Minibinder variants against a Lactobacillus DUF1149 family protein

The target is a DUF1149 family protein from Lactobacillus. Its binding site consists of an exposed strand, the loops nearby and one face of a helix.

Target sequence: MDFERQTPVTVQAFHYDLVDEDTEPKSDVRTGIQKLDVSQDDEHSEENGSYYDVAVFYDVVPAPSEFRVSGTIHQVVQLKDYHGDGSDISSADWQLLSRPLVEYIETLTYEVTQVTFDQPVNLNFKANF

Starting minibinder, 88 residues: GNFVFFVVAGADDKEIKRAIRIVETEIREEKEDFIAIINFEEPDEEDVRRVKEAVEELKKRHDVKPEYRYEGENLVVKLTVRLPPGHQ

This is the structural model for those sequences.
């Protein structure tokens, strides 16, 4: 499907914590979508598609357990000629919507770990969303 | 409005448990009904059976309606989750 990004990417939260080596590795990452009510906003006509907040929620402890990154990053998009709830969006379109958000999470993690460790860590958020 | 989220998971037992844990975390934290879309990658027959068993166990604990479909070789599970009135 076609879509148009309406806002810059917003980092709502980014947490970096050192963790014990006994901490269970995890990769809890999901992309959420919520339809926005723009009925009171005359600058956002729904004639060509509805507006949605796309968010990536993440809570990751990569193996071997040394640190945790967690938080939320989001962006408003218009889904062209689409007015549904998002539940019928294909996996490929979910991935296209989320890609720049995921890339920012990877960049932030790279930068923070570069300060703390001898080598920066590049998270691999491939097709896990 | 309905919140919808999407997860990609492998089809092994560890990945099935991870996907279910994510749904249960959302149930605990959400104030409104939501839909979870889980794409299980390339499951074999045994994997599909385990996914369906995990969903049936989830239904014992929560008001969840599953719908199953395929996208290519991937099993896509749509979970419509209803929260009790006055939840949180």
């Amino acid at each position: 499907m076609d879509f148009e990004r309406q806002t810059p990417v917003t980092v709502q939260a980014f947490h970096y914590d050192l963790v014990d080596e006994d901490t269970e590795p995890k990769s809890d990452v999901r992309t959420g979508i919520q339809k926005l009510d723009v009925s009171q906003d005359d600058e956002h006509s729904e004639e060509n598609g509805s507006y949605y907040d796309v968010a990536v929620f993440y809570d990751v402890v990569p193996a071997p357990s040394e640190f945790r990154v967690s938080g939320t990053i989001h962006q408003v998009v218009q889904l062209k000629d689409y007015h549904g709830d998002g539940s019928d969006i294909s996996s490929a379109d979910w991935q296209l919507l989320s890609r720049p958000l995921v890339e920012y999470i990877e960049t932030l993690t790279y930068e923070v770990t570069q300060v703390t460790f001898d080598q920066p860590v590049n998270l691999n958020f491939k097709a896990n969303f | 409005g309905n919140f919808v989220f999407f997860v990609v998971a492998g089809a092994d037992d560890k990945e099935i448990k991870r996907a279910i844990r994510i749904v249960e975390t959302e149930i605990r934290e959400e104030k409104e009904d939501f839909i979870a879309i889980i794409n299980f990658e390339e499951p074999d027959e045994e994997d599909v059976r385990r996914v369906k068993e995990a969903v049936e166990e989830l239904k014992k604990r929560h008001d969840v309606k599953p719908e199953y479909r395929y996208e290519g070789e991937n099993l896509v599970v749509k979970l419509t989750v209803r929260l009790p009135p006055g939840h949180q």

In the starting design, the binder's first strand pairs with the target's, with backbone hydrogen bonds from Val4 and Phe6 to target Ile33 and Thr31. The binder's first helix faces target Ser27, Asp28 and Arg30, while its other strands reach target Ser87 and Ser91.

All structures and outcomes here come from computation, and none from experiment. Each mutant is made from, and compared with, the incumbent, the best design so far. Mutations always refer to the binder.

1. For R69D, predicted binding to the target is steady. Arg69, on the binder's third strand, only grazes target Ser87 and Ile89, and aspartate makes no lasting contact. There seems to be little to lose here, even with the charge reversed. The starting design remains the incumbent.

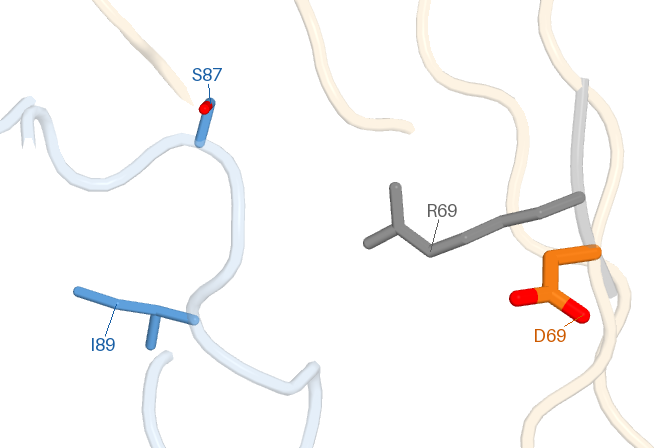
R69D near target Ser87 and Ile89, with the old side chain gray, the new one orange and target residues blue. Only one of the repeated predictions is pictured each time, with dashes for its possible hydrogen bonds; some don't hold up in repeat predictions, and the text doesn't count them.

2. The complex bearing E41Y/E71V is predicted to be far looser than the incumbent's. Binder Glu41 lies in a loop without steady target contact, whereas Glu71, on the third strand, hydrogen-bonds to the backbone and side chain of target Ser91. The mutant cannot be placed reliably on the target. Valine's inability to make those bonds is a plausible cause, but the mutations are not tested separately.

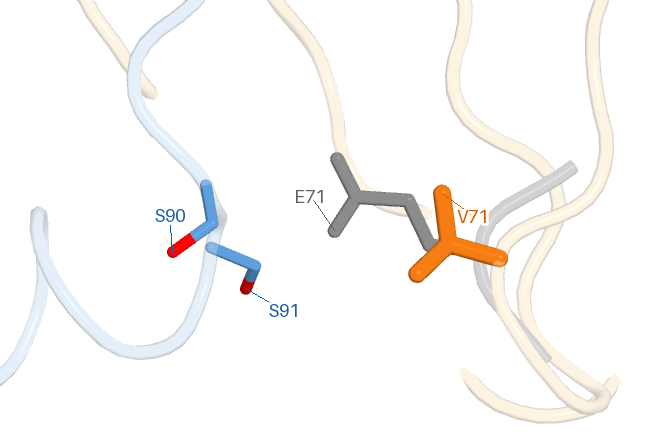
E71V with target Ser90 and Ser91.

3. The computed affinity of I22V comes out even with the incumbent's. Ile22, on the binder's first helix, lightly touches target Asp28 and Arg30, and the smaller valine settles against them. Binder Phe6 and Val8 also reach target Gln95, but the added packing brings no clear benefit, and the mutation is not kept.

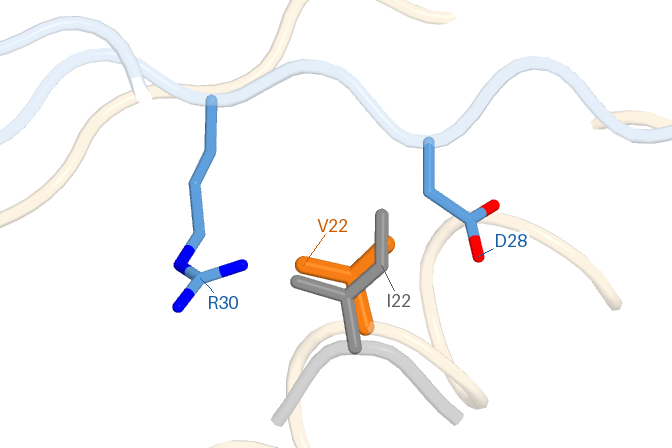
I22V with target Asp28 and Arg30.

4. E71Y is set against the incumbent, and its predicted binding is far inferior. A bulky aromatic ring replaces the carboxylate that bonds to target Ser91, and no dependable binding mode emerges. A change at this position alone is therefore enough to unsettle the modelled complex.

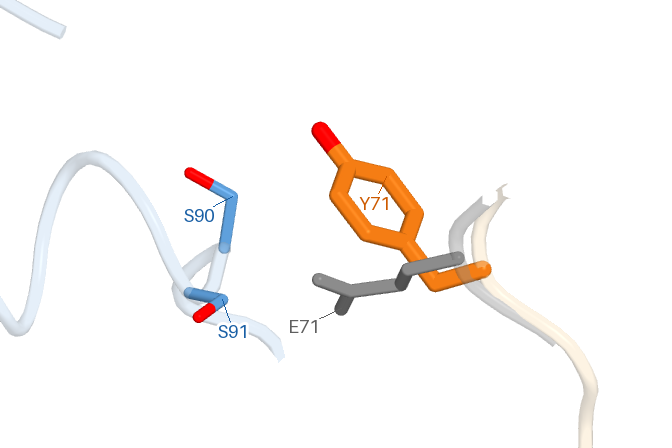
E71Y with target Ser90 and Ser91.

5. For F6N, modelled binding holds steady. Asparagine keeps the first strand's backbone bond to target Thr31 and still rests on target Trp94. Packing against target Ser91 is lost, as are the bonds from binder Asn39 and Glu71 to that serine's side chain. The strand pairing appears to matter more than the ring, though Phe6 stays.

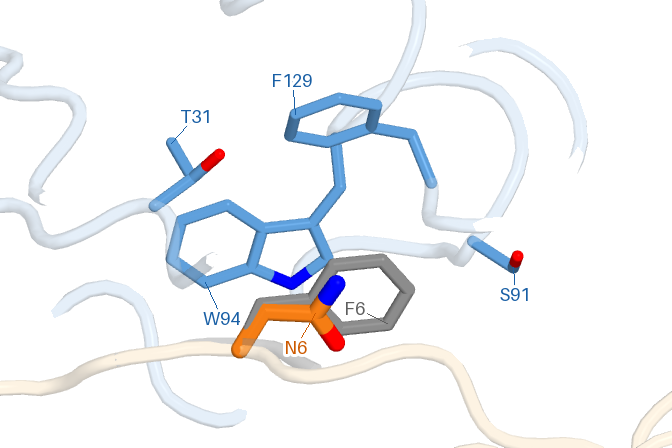
F6N with target Thr31, Ser91, Trp94 and Phe129.

6. With V4W/V8H, the complex is expected to be much looser. On the binder's first strand, Val4 fits among target Ile33, Asp85, Gly86, Ser87 and Trp94, and Val8 lies against target Phe129. The mutant has no trustworthy placement. Tryptophan may be too large for the space around Val4, although the histidine could also contribute.

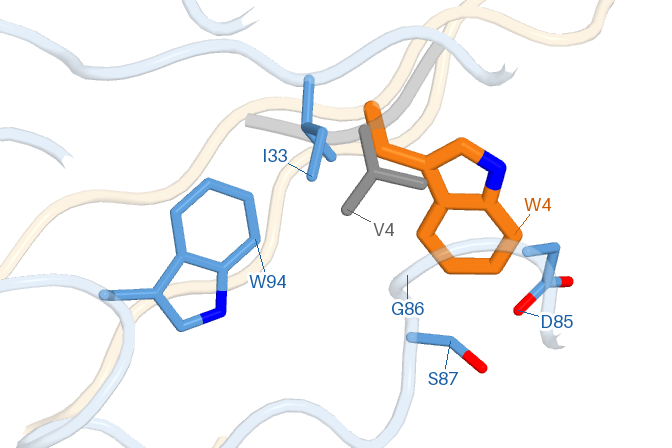
V4W with target Ile33, Asp85, Gly86, Ser87 and Trp94.

7. The predicted affinity of E71K comes out behind the incumbent's. Lysine gives up the hydrogen bonds to target Ser91 and merely brushes target Ser90. Its charged amine cannot accept hydrogen bonds as a carboxylate does, which probably explains the loss. A new backbone bond from binder Gly1 to target Gln34 does not compensate.

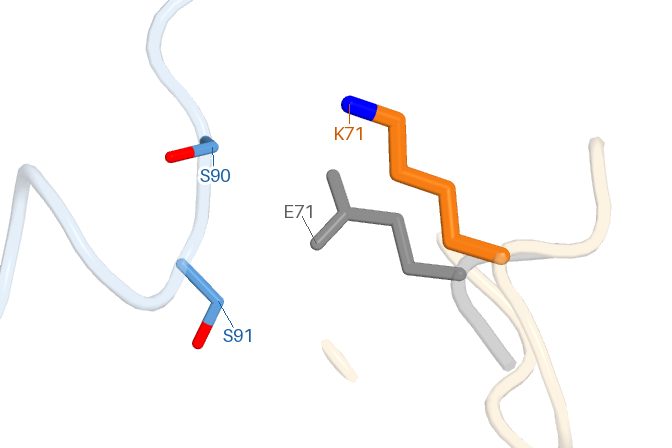
E71K with target Ser90 and Ser91.

8. Set against the incumbent, F3H/E71H shows far inferior computed binding. Phe3, on the binder's first strand, normally covers target Gly32 and Phe57, while Glu71 holds target Ser91. With histidine at both positions, the binding geometry is uncertain. The result fits the sensitivity of position 71, but neither mutation can take the blame alone.

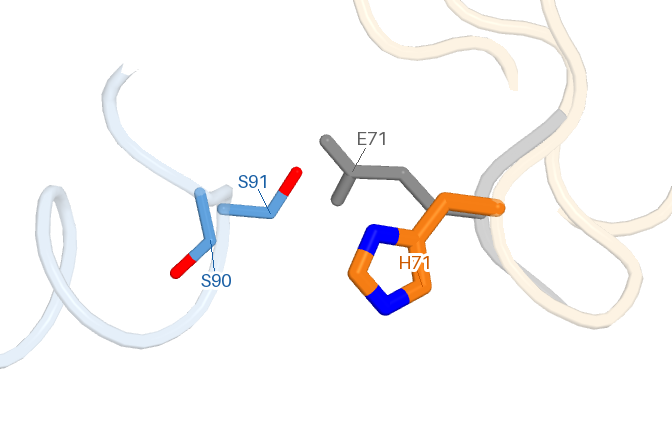
E71H, with the mutant laid onto the earlier design's pose, beside target Ser90 and Ser91.

9. For N39P, predicted binding is essentially unchanged. Asn39, on the binder's second strand, hydrogen-bonds to target Ser91, which proline hardly reaches. This bond seems dispensable, so residues that contact the same target serine need not matter equally. The incumbent keeps Asn39.

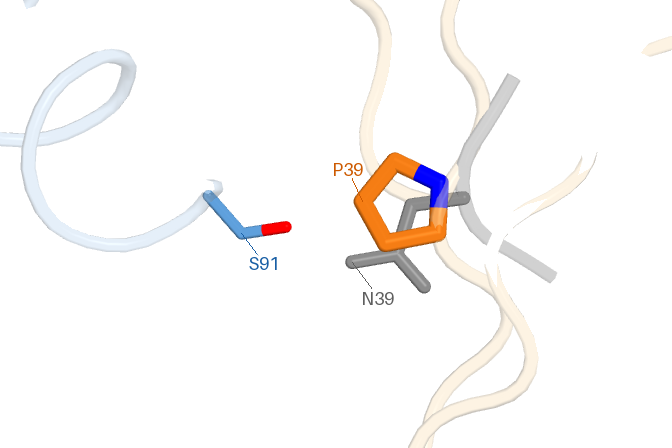
N39P with target Ser91.

10. The modelled complex bearing R21H/I22V is likely no tighter or looser than the incumbent's. On the first helix, histidine loses the salt bridge from Arg21 to target Asp28, while position 22 stays in faint contact with target Asp28 and Arg30. Binder Glu71 also loses its bond to the side chain of target Ser91. Neither interaction looks essential, and the mutations are set aside.

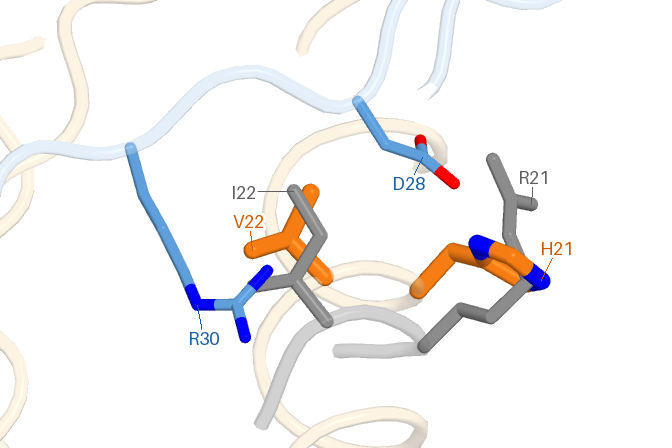
R21H/I22V with target Asp28 and Arg30.

11. In computed affinity, E71N falls behind the incumbent. Asparagine makes no lasting target contact, and binder Asn39 loses its bond to target Ser91 as well. Polarity alone is apparently insufficient at position 71, which may need the reach of glutamate, its charge or both.

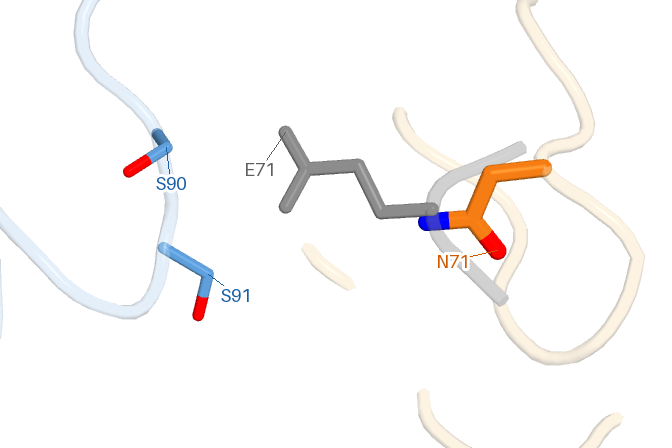
E71N with target Ser90 and Ser91.

12. V8L is compared with the incumbent, and its predicted binding is superior. Leucine keeps the first strand's contact with target Phe129 and extends to target Ala127, while binder Asn39 gains packing against target Ser91. The longer nonpolar side chain probably covers surface that valine cannot reach. This mutant becomes the incumbent.

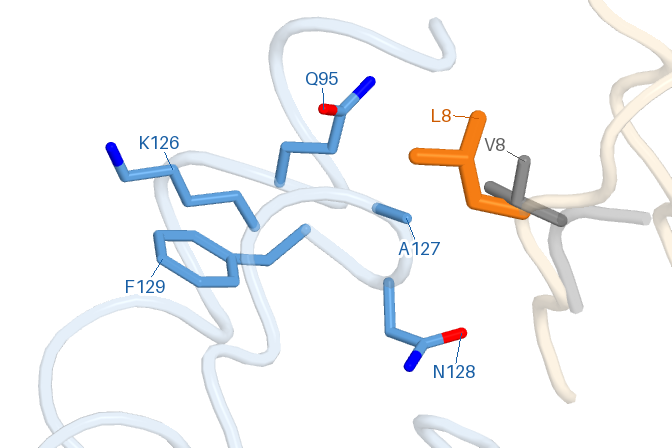
V8L with target Gln95, Lys126, Ala127, Asn128 and Phe129.

13. For N2K/E26T, predicted binding is higher. In the binder's opening loop, position 2 shifts its light contact from target Ile33 and Asp85 to Ile33 and Gln34. On the first helix, Thr26 only skims target Arg30, where Glu26 forms a salt bridge. Binder Gly1 gains backbone bonds to target Gln34 and Lys35, so longer strand pairing may be the benefit, though neither mutation is isolated. Both are carried forward with V8L.

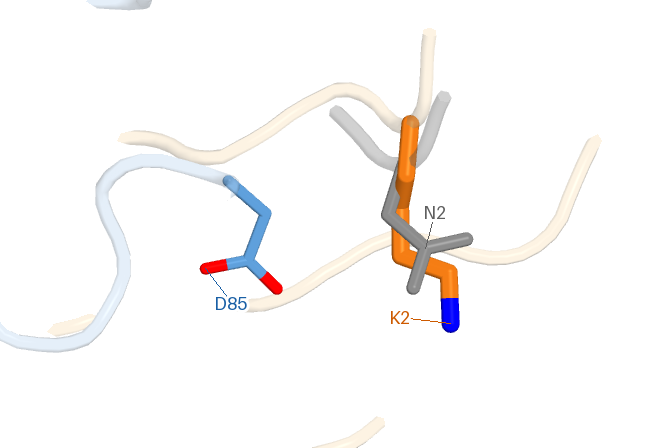
N2K with target Asp85.

14. The complex bearing D47E is expected to be about as tight as the incumbent's. Position 47 lies on the binder's second helix, and neither acidic residue makes steady contact with the target. This conservative swap outside the interface is not kept.

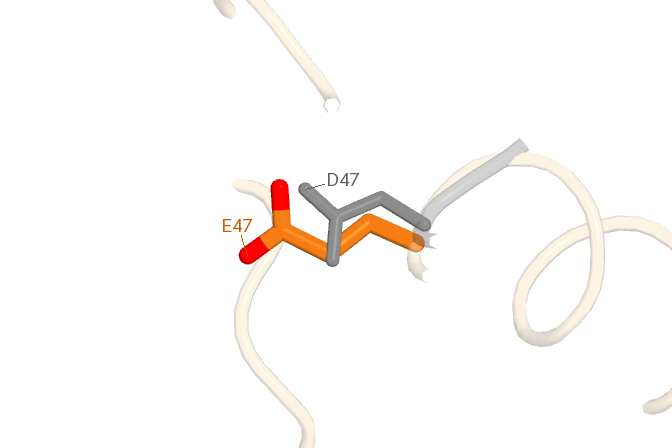
D47E, with no target residue close enough to be drawn.

15. The modelled affinity of F5D/I22R comes out far behind. On the first strand, Asp5 trades the packing of Phe5 against target Arg30 for a salt bridge. Arg22 puts a positive charge near that same arginine, in place of an isoleucine that now rests on it and on target Asp28. Binder Arg21 also loses its salt bridge. Repulsion and lost aromatic packing may each contribute, outweighing the new ion pair.

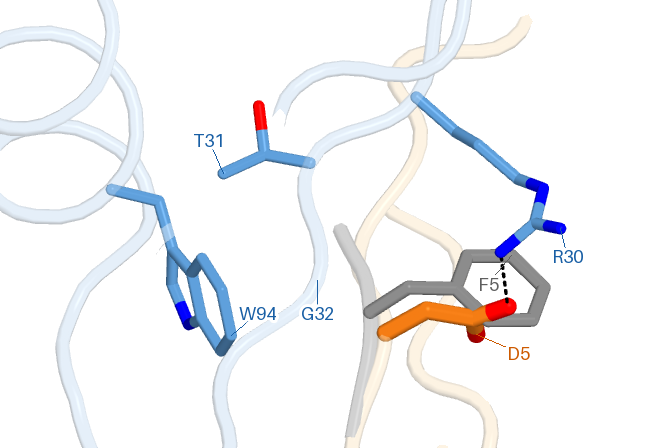
F5D with target Arg30, Thr31, Gly32 and Trp94.

16. I22D is set against the incumbent, and its computed binding is indistinguishable. Aspartate loses the packing on target Asp28 and Arg30 and forms no steady salt bridge. Along the binder's first strand, Phe3 gains contacts while Val4 and Val7 lose some. Packing at position 22 appears optional, but Ile22 stays.

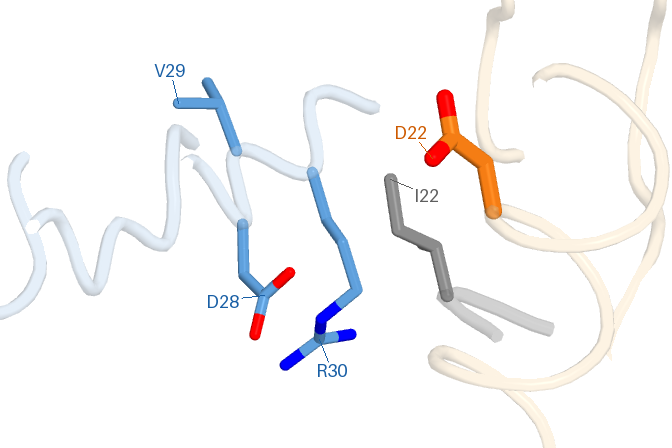
I22D with target Asp28, Val29 and Arg30.

17. For I37L/E71S, predicted binding is lower. On the second strand, Leu37 keeps contact with target Ser87 and adds target Trp94, and elsewhere binder Glu29 gains a salt bridge to target Arg30. However, binder Ser71 and Asn39 both let go of target Ser91. The other substitutions at position 71 point to the short serine as the likelier cause, though leucine's own effect is unknown.

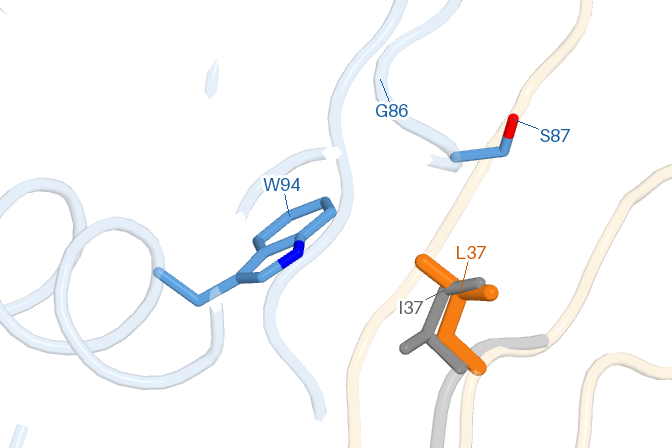
I37L with target Gly86, Ser87 and Trp94.

18. The complex bearing F3R is predicted to be tighter than the incumbent's. Arginine preserves the packing on target Gly32 and Phe57, and also lies against target Gln34 and hydrogen-bonds to it. Binder Phe5 gains contact with target Gly32 and Phe57, although the backbone bond from Gly1 to target Lys35 is lost. Arginine's long stem plausibly stands in for the ring while its tip adds a polar contact. F3R joins the incumbent.

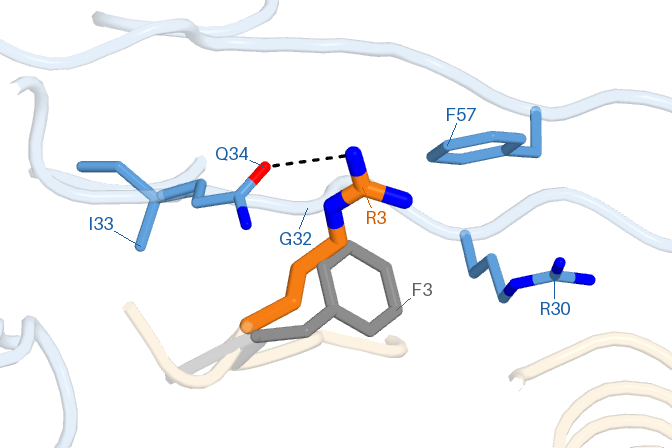
F3R with target Arg30, Gly32, Ile33, Gln34 and Phe57.

19. The expected affinity of F5Y/E29S comes out even. Tyr5 covers target Arg30, Gly32 and Phe57 just as Phe5 does, while Ser29, on the first helix, gives up the salt bridge from Glu29 to target Arg30. Unless the effects cancel, either ring serves and that bridge adds little. Neither mutation is kept.

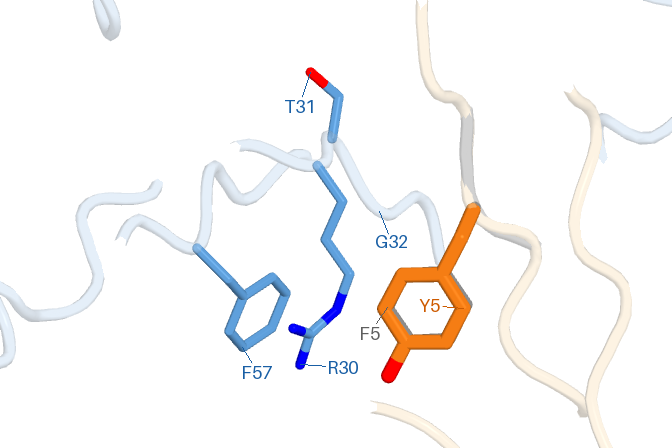
F5Y with target Arg30, Thr31, Gly32 and Phe57.

The best design overall is mutant 18, which carries N2K/F3R/V8L/E26T. It is predicted to bind far better than the start, and its interface is modelled with confidence. In that final model, binder Thr26 hydrogen-bonds to target Arg30 and rests against it. Leu8 is not among the steady contacts there, so the packing explanation for V8L remains tentative.

Final sequence: GKRVFFVLAGADDKEIKRAIRIVETTIREEKEDFIAIINFEEPDEEDVRRVKEAVEELKKRHDVKPEYRYEGENLVVKLTVRLPPGHQ

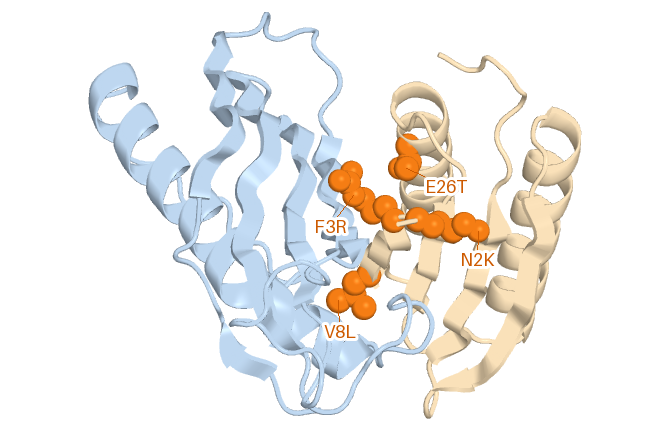
The final complex, with the target pale blue, the binder pale orange and the side chains that differ from the start as orange spheres.

Against this target, the predictions favor a binder strand whose positions 4 and 6 pair with the backbone of target Ile33 and Thr31, together with a glutamate at position 71 facing target Ser91. Every mutant that replaces this glutamate fares worse. Its bond to the serine's backbone is probably the important one, since the bond to the side chain can be lost without clear cost.

Along the binder strand, the predictions favor arginine at position 3, which combines packing with a bond to target Gln34, and leucine over valine at position 8. On the weaker evidence of paired mutations, they also favor a compact nonpolar residue at position 4, an aromatic ring at position 5, and lysine at 2 together with threonine at 26. Binder positions 6, 39, 47 and 69 tolerate the changes tried, and individual salt bridges from the first helix seem to count for little. Besides replacing Glu71, the changes to avoid are bulk at position 4 combined with histidine at 8, and loss of the ring at position 5 combined with a positive charge at 22, next to target Arg30.